Student: The target is the MIP18 family-like domain-containing protein from Rubrobacter.
Target sequence: MPGAEEVRDALREVLDPEYPISLVDLGLIRGVEVDGGVARIKLTYTCMGCPAMDMIQDDIRERLLRMEGIEEVDIEVVWDSWSRRDITPLGRKKLREVGVV
Starting nanobody, numbered straight along the chain: QVQLQESGGGLVQAGGSLRLSCTVSGRTDSIKAIGWFRQAAGKGREFVAAMLSLGGFTYHTDSVKGRFTISKDSAKNTMYLQMNSLKPEDTAVYYCAHIVRLVEDPRERDATNWGQGTQVTVSS

The predicted pose of the binder on its target:
Amino acid sequence: MPGAEEVRDALREVLDPEYPISLVDLGLIRGVEVDGGVARIKLTYTCMGCPAMDMIQDDIRERLLRMEGIEEVDIEVVWDSWSRRDITPLGRKKLREVGVV
Amino acid sequence: QVQLQESGGGLVQAGGSLRLSCTVSGRTDSIKAIGWFRQAAGKGREFVAAMLSLGGFTYHTDSVKGRFTISKDSAKNTMYLQMNSLKPEDTAVYYCAHIVRLVEDPRERDATNWGQGTQVTVSS
């Protein structure tokens, strides 16, 4: 049975549709819990109503439902303020390599 | 359905350069990314590089870092792969494909609508 850290590690493989870094490194994953085969994800966005919202949720579900022991994914969109300070050091390094300041 | 067609392959000496083209047609309204994969003889298709539709940023596998660059010409609906400093290890059939699942290391299962492929041969 995967736990929260294994689920979070899987999400490090999922990229943002605008910036080519993981959702974790962009700071969009605000919570991860696993309970009885249900992965519960708290997700924020850099913008409201942008077409990327559905793309991100689809990619999260596709990645996590491939994990043995995960049978359901519950995504809660949270309205935490996102800022550039939420980007991890690895994410900042990757963004500099592609020319995003 | 998006349709993709590659061109520009050929024979080149090690250290040389080559530019591949991927012409995009059909339905393009929900494309997440278009990318390049390659298949060496006797091996599976491996990811090379991709361009994200939102923002136009690119990413690539480590083995081509600094040598391969993706660009596009929107007027011609064409994406290019500029390959510099080519090595014999780059010899493969190169495919462009619609990447439907955005992951750091896309596999064949993460892409669809494959082009026919174009052969790149790098002689030592």
């Amino acid at each position: 049975m995967p736990g929260a850290e294994e689920v979070r590690d899987a999400l490090r493989e999922v990229l943002d549709p605008e910036y080519p870094i993981s959702l974790v490194d962009l700071g969009l994953i605000r919570g991860v819990e696993v309970d009885g085969g249900v992965a519960r994800i708290k997700l924020t966005y850099t913008c409201m109503g942008c077409p990327a919202m559905d793309m991100i949720q689809d990619d999260i579900r596709e990645r996590l439902l491939r994990m043995e022991g995960i049978e359901e994914v519950d995504i809660e969109v949270v309205w935490d303020s996102w800022s550039r300070r939420d980007i991890t050091p690895l994410g900042r390094k990757k963004l500099r390599e592609v020319g995003v300041v | 359905q998006v349709q993709l067609q590659e061109s520009g392959g050929g024979l080149v000496q090690a250290g040389g350069s080559l530019r591949l083209s991927c012409t995009v047609s059909g339905r393009t309204d929900s494309i997440k990314a278009i990318g390049w994969f390659r298949q060496a003889a006797g091996k599976g298709r491996e990811f090379v590089a991709a361009m994200l539709s939102l923002g136009g940023f690119t990413y690539h596998t480590d083995s081509v870092k600094g040598r391969f660059t993706i660009s596009k010409d929107s007027a011609k609906n064409t994406m290019y792969l500029q390959m510099n400093s080519l090595k014999p290890e780059d010899t493969a059939v190169y495919y462009c494909a619609h990447i439907v699942r955005l992951v750091e290391d896309p596999r064949e299962r993460d892409a669809t609508n494959w082009g026919q492929g174009t052969q790149v041969t790098v002689s030592s």
Everything said here about structure or binding is computed, not measured at the bench. Now the first design, at a CDR3 residue of the binder: if Glu104Trp were made, would binding to the target suffer?

Tutor: Yes, binding is predicted to suffer, and by a wide margin. In the starting design, Glu104 shares a backbone-to-backbone hydrogen bond with the target's Glu13, and its side chain forms a salt bridge with the target's Lys94. With Trp104 the model settles on no reliable placement, so the new contacts can't be read. A plausible reason is size: a large aromatic ring may not fit where Glu104 sat. The starting nanobody remains the incumbent.

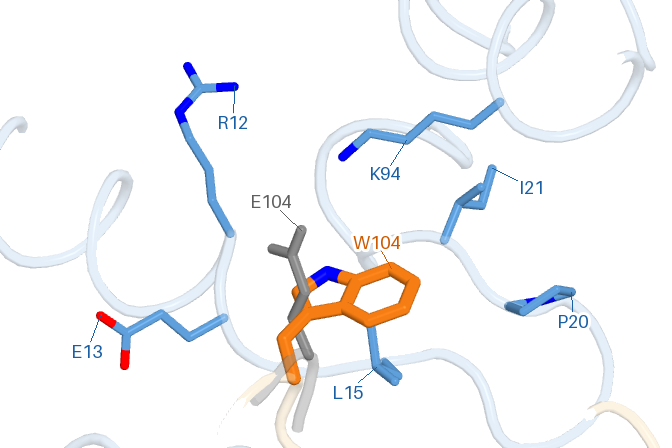
Close-up of Glu104Trp, with the old side chain in gray, the new one in orange and the target's Arg12, Glu13, Leu15, Pro20, Ile21 and Lys94 in blue. Each close-up shows one of several predicted models, with close polar atoms joined by dashes; some don't hold up in repeat predictions, and the text doesn't count them.

Student: Next is CDR2, where the binder's Leu52 lies against the target's Glu18, Tyr19 and Pro20. If the Leu52Phe variant were made, would it lose its grip on the target?

Tutor: Yes, its grip is expected to loosen. Leu52 is a compact greasy side chain resting on a target loop. Phe52 is also greasy, but bulkier and flat, and the model can't place it with confidence. Since hydrophobic character is kept, the change in size and shape is the likelier problem, though no contacts are available to confirm it. The incumbent stands.

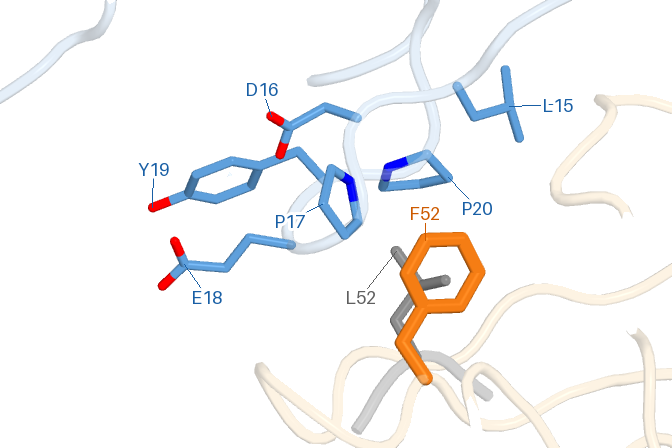
Close-up of Leu52Phe, with the target's Leu15, Asp16, Pro17, Glu18, Tyr19 and Pro20.

Student: Staying in CDR2, Tyr59 touches the target's Leu15 and Pro20. Would Tyr59Leu be a step backward for this binder?

Tutor: Yes, the model has binding worsen. Leu59 still touches Pro20 but no longer reaches Leu15. The losses spread, too: the binder's Leu52 comes away from Glu18 and Tyr19, and Glu104 loses its backbone hydrogen bond with Glu13. My inference is that leucine is too small to replace the broad aromatic ring here. Tyr59 stays.

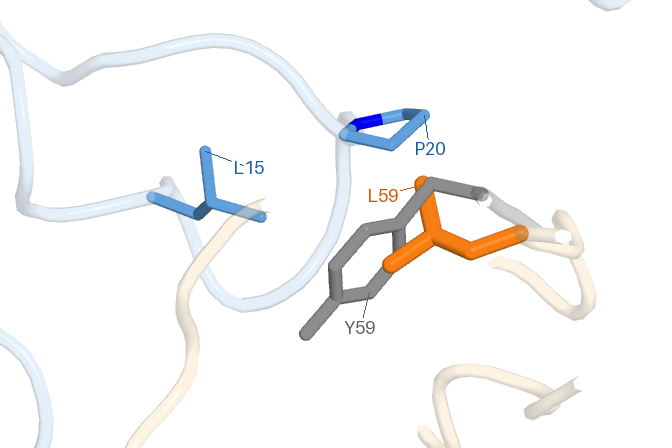
Close-up of Tyr59Leu, with the target's Leu15 and Pro20.

Student: Hey, Phe57Leu, also in CDR2: good idea or bad idea for binding?

Tutor: Bad idea; predicted binding drops. Phe57 lies against the target's Tyr19, Pro20 and Val100, so it links the loop to the end of the target's chain. For Leu57 the model gives no dependable position. Leucine is just as greasy but smaller and not aromatic, so it probably covers less of that surface. The incumbent keeps Phe57.

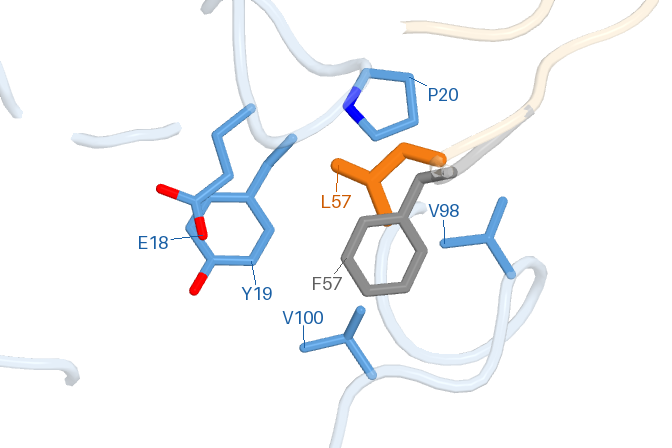
Phe57Leu laid onto the earlier design's pose, with the target's Glu18, Tyr19, Pro20, Val98 and Val100.

Student: Now CDR3 again. Leu102 rests on the target's Pro17, while its backbone hydrogen-bonds with Leu15 and Asp59. Compare the Leu102Met variant with the incumbent: which binds the target more tightly?

Tutor: The incumbent does, by the model's reckoning. Methionine is hydrophobic and close to leucine in size, but longer and more flexible. That flexibility may cost some of the snug fit against Pro17. It's only a suggestion, because Met102 has no trustworthy modelled position. Leu102 is kept.

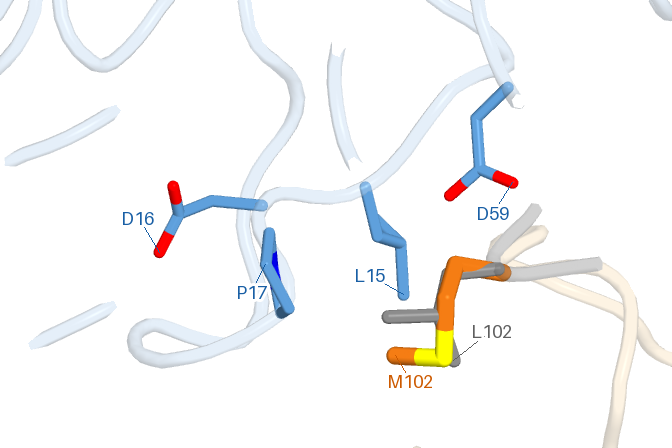
Close-up of Leu102Met, with the target's Leu15, Asp16, Pro17 and Asp59.

Student: Then try a shorter side chain at the same place. Weaker or stronger: the binder with Leu102Val?

Tutor: Weaker, and the predicted drop is large. Valine is still hydrophobic, so greasiness alone evidently isn't enough at 102. It is shorter than leucine and probably fills the space by Pro17 less well. Once more the modelled position is too uncertain to show which contacts survive. The incumbent is unchanged.

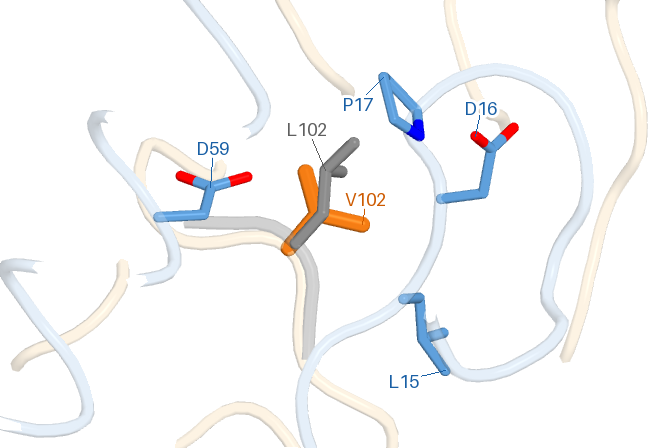
Close-up of Leu102Val, with the target's Leu15, Asp16, Pro17 and Asp59.

Student: Back to Glu104, this time trimmed down. If Glu104Ala were made, would binding to the target suffer?

Tutor: No, binding is predicted to improve. Ala104 gives up the salt bridge with the target's Lys94 but keeps the backbone hydrogen bond with Glu13. So the model doesn't seem to need that salt bridge. Perhaps a small side chain simply sits more easily here, which would also agree with the poor showing of Trp104. Glu104Ala is carried forward, and this variant is the new incumbent.

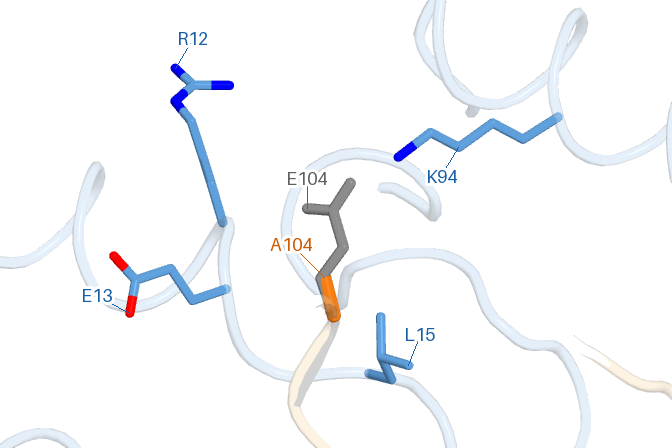
Close-up of Glu104Ala, with the target's Arg12, Glu13, Leu15 and Lys94.

Student: With Ala104 in place, the binder's Arg101 in CDR3 touches the target's Glu62 and forms a salt bridge with it. If the Arg101Asp variant were made, would it lose its grip?

Tutor: Yes, its grip is expected to loosen greatly. Asp101 puts a negative charge near the negative Glu62, which is likely to repel it. There are compensations: a salt bridge with the target's Arg66, and new contact between Ala104 and Leu15. But Leu102 loses its backbone hydrogen bond to Asp59, and overall the trade looks poor. Arg101 remains.

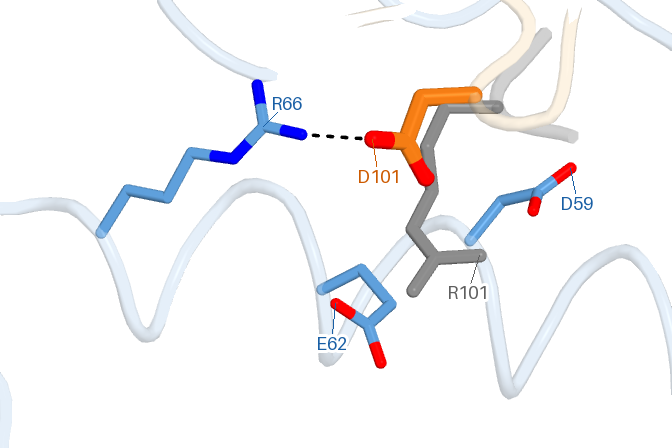
Close-up of Arg101Asp, with the target's Asp59, Glu62 and Arg66.

Student: In CDR2, Gly55 has no side chain and only just comes near the target's Glu18. Would Gly55Ser be a step backward?

Tutor: No, a step forward, according to the prediction. The Ser55 side chain hydrogen-bonds to the backbone of Glu18 and rests against that residue, while the neighboring Leu52 also gains contact with Pro17. A small polar group probably suits this spot because it can use the exposed loop backbone. Gly55Ser joins Glu104Ala in the new incumbent.

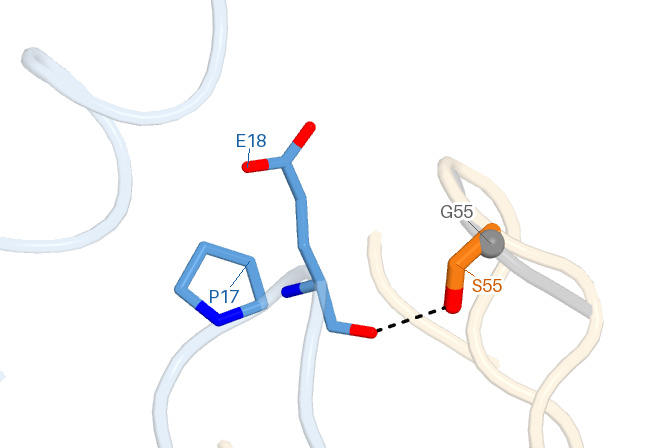
Close-up of Gly55Ser, with the target's Pro17 and Glu18.

Student: Hey, Leu52Tyr: good idea or bad idea for binding? It offers a ring plus a hydroxyl.

Tutor: Bad idea; binding is predicted to drop sharply. Seen alone, Tyr52 looks attractive: it keeps the contacts of Leu52, adds Asp16, and hydrogen-bonds to the backbone of Asp16 and Tyr19. Yet the binder's Leu54 loses its contacts with Pro17, Glu18 and Ala52. The larger side chain may be crowding its neighbor, so local gains needn't mean a better interface. Leu52 stays in the incumbent.

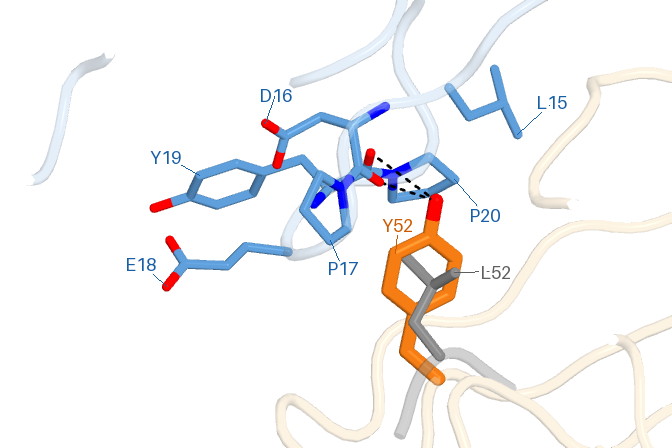
Close-up of Leu52Tyr, with the target's Leu15, Asp16, Pro17, Glu18, Tyr19 and Pro20.

Student: CDR1 has one main contact residue, Lys32, which touches the target's Met55 and forms salt bridges with Asp58 and Asp59. Compare Lys32Met with the incumbent: which binds more tightly?

Tutor: The incumbent, with a large predicted advantage. Methionine could still offer greasy contact, but it has no charge to pair with those two acidic residues. Losing that pairing is the likely reason, although Met32 can't be placed confidently. Lys32 is retained.

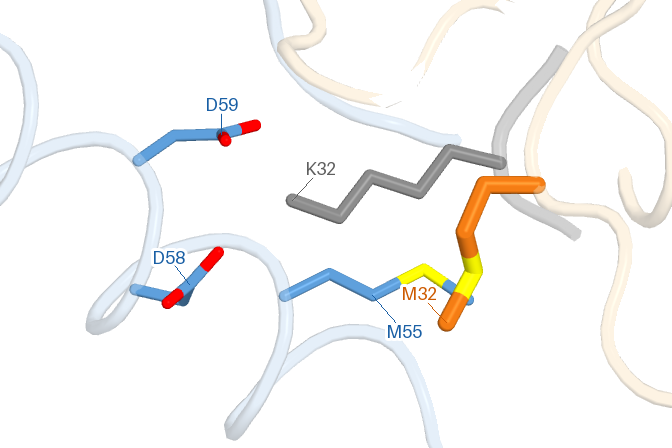
Lys32Met laid onto the earlier design's pose, with the target's Met55, Asp58 and Asp59.

Student: What about a small polar residue at 52? Weaker or stronger: the binder with Leu52Asn?

Tutor: Weaker, again by a large predicted margin. Leu52 sits against Pro17, Glu18, Tyr19 and Pro20 in this incumbent. Asparagine is polar and a poor substitute for a greasy contact, which probably explains the fall. The model offers no firm view of where Asn52 goes. The incumbent holds.

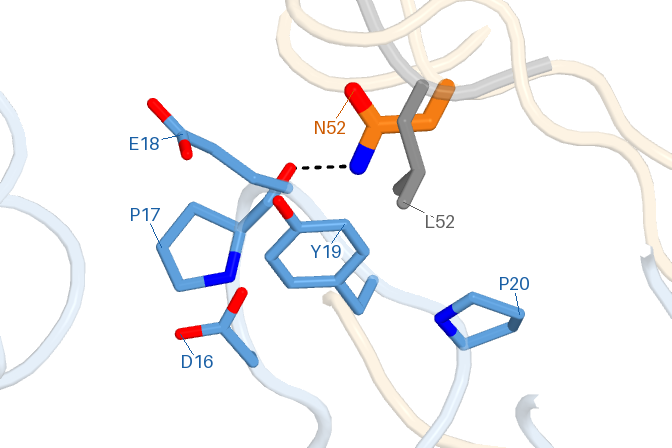
Close-up of Leu52Asn, with the target's Asp16, Pro17, Glu18, Tyr19 and Pro20.

Student: Return to Arg101, now with a greasy replacement that abandons the salt bridge to Glu62. If Arg101Ile were made, would binding suffer?

Tutor: No, binding is predicted to improve, and by a lot. Ile101 rests against the target's Asp59, Glu62 and Arg63. Elsewhere Lys32 gains contact with Asp59, Phe57 with Val98, and the binder's Asp110 forms a salt bridge with Arg66; Leu52 gives up Pro17. Hydrophobic contact seems to be worth more here than the lost charge pair. Arg101Ile is carried forward with Gly55Ser and Glu104Ala.

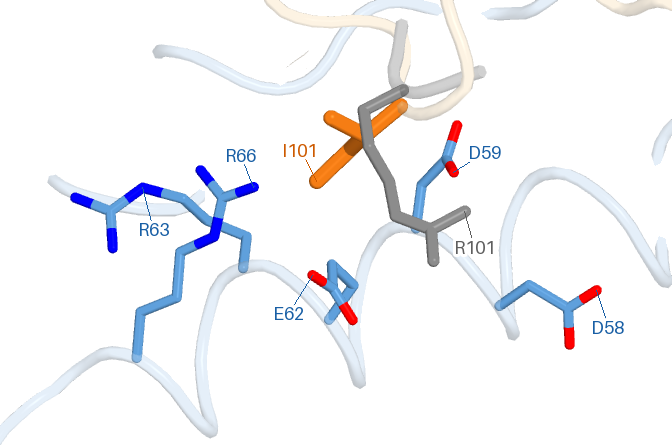
Close-up of Arg101Ile, with the target's Asp58, Asp59, Glu62, Arg63 and Arg66.

Student: The surroundings have changed, so Leu52Phe deserves another look. If that variant were made now, would it lose its grip?

Tutor: Yes, and the predicted loss is large this time. Phe52 can now be placed: it touches Leu15, Pro17 and Pro20 but leaves Glu18 and Tyr19, and the binder's Tyr59 loses Pro20. The bulkier ring probably disturbs how this patch fits together. The incumbent keeps Leu52.

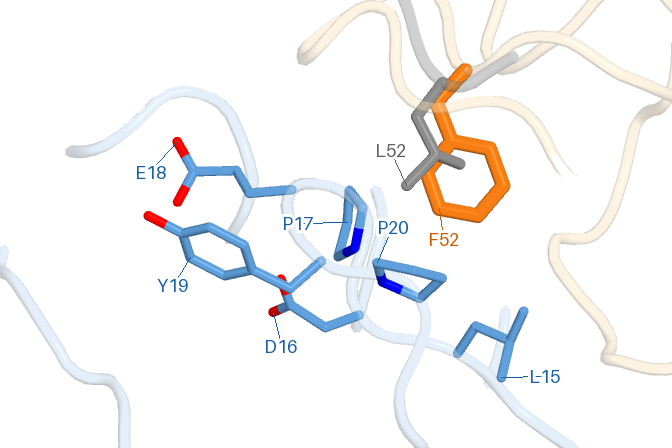
Close-up of Leu52Phe in the updated incumbent, with the target's Leu15, Asp16, Pro17, Glu18, Tyr19 and Pro20.

Student: In CDR3, the binder's Arg109 rests on the target's Arg66 despite their matching charges. Would Arg109Glu be a step backward?

Tutor: Yes, binding is expected to worsen. That is surprising on charge alone, since glutamate should suit Arg66 better. However, Glu109 hardly meets Arg66 at all, so the packing is mostly gone and no new salt bridge appears. Lost contact may be part of the answer, but the contacts don't fully explain it. Arg109 stays.

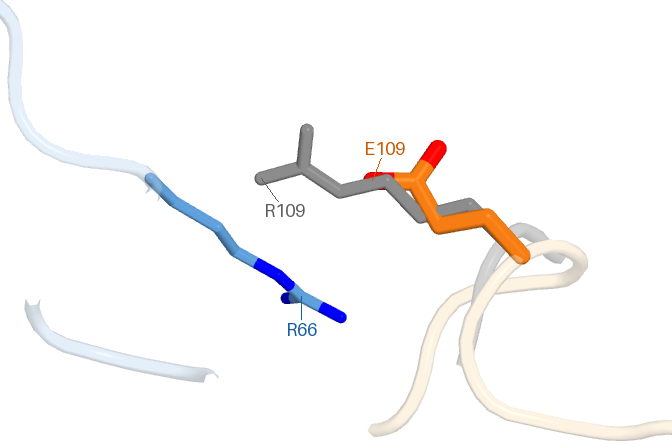
Close-up of Arg109Glu, with the target's Arg66.

Student: Hey, Thr58Val in CDR2: good idea or bad idea for binding? Thr58 sits at the edge, just grazing Pro20.

Tutor: Neither, really. Predicted binding holds steady. Val58 only grazes Pro20 and Val98, and although Ile101 picks up contact with Arg66, that brings no clear benefit. A side chain this peripheral probably has little influence. With nothing gained, the incumbent keeps Thr58.

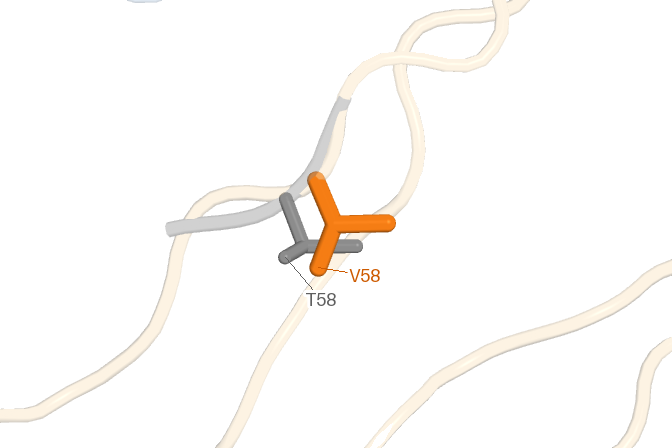
Close-up of Thr58Val, with no target residue close enough to be drawn.

Student: Last, a charged residue at 102. Compare Leu102Asp with the incumbent: which binds the target more tightly?

Tutor: The incumbent, by a large predicted margin. Asp102 keeps the backbone hydrogen bonds with Leu15 and Asp59, but loses the contact with Pro17 and brings a negative charge close to Asp59. Ala104 gains Leu15, while Lys32 loses its packing on Asp59 and Leu52 loses Glu18. Repulsion and the missing greasy contact are the likely causes.

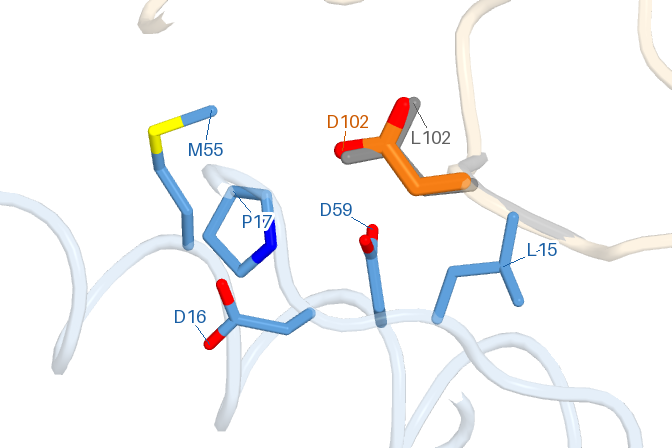
Close-up of Leu102Asp, with the target's Leu15, Asp16, Pro17, Met55 and Asp59.

Student: So which design finishes on top?

Tutor: The one carrying Glu104Ala, Gly55Ser and Arg101Ile, predicted to bind far better than the starting nanobody.
Final sequence: QVQLQESGGGLVQAGGSLRLSCTVSGRTDSIKAIGWFRQAAGKGREFVAAMLSLSGFTYHTDSVKGRFTISKDSAKNTMYLQMNSLKPEDTAVYYCAHIVILVADPRERDATNWGQGTQVTVSS

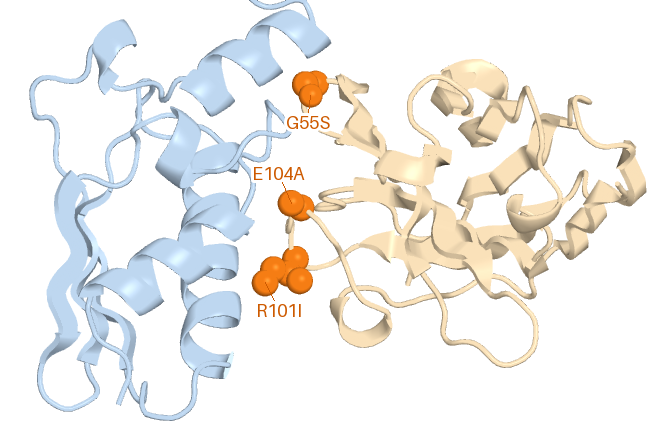
The whole final complex, target in pale blue and binder in pale orange, with the side chains that differ from the start as orange spheres.

Student: What does this target want from a binder?

Tutor: The predictions favor a greasy, well-fitted CDR2 surface against the target's loop from Leu15 to Pro20. Leucine is best of those tried at 52, where Phe, Tyr and Asn all fall short; Phe57 and Tyr59 each do better than leucine. Serine at 55 adds a useful hydrogen bond to the loop backbone. Leu54 also makes contact there, but no replacement was tried.

Around the acidic Asp58 and Asp59, keep a positive charge at 32. At 101, favor a hydrophobic side chain and avoid a negative one beside Glu62. Position 102 wants leucine itself: Met, Val and Asp all look worse, even though Asp preserves the backbone hydrogen bonds. At 104, small beats both Glu and bulky Trp. Arg109 is better kept than turned into Glu, for reasons that remain unclear, and 58 seems tolerant of valine.

Above all, avoid judging a mutation by its own new contacts. Tyr52 gains hydrogen bonds and still does badly, while Ala104 and Ile101 each give up a salt bridge and are predicted to do better.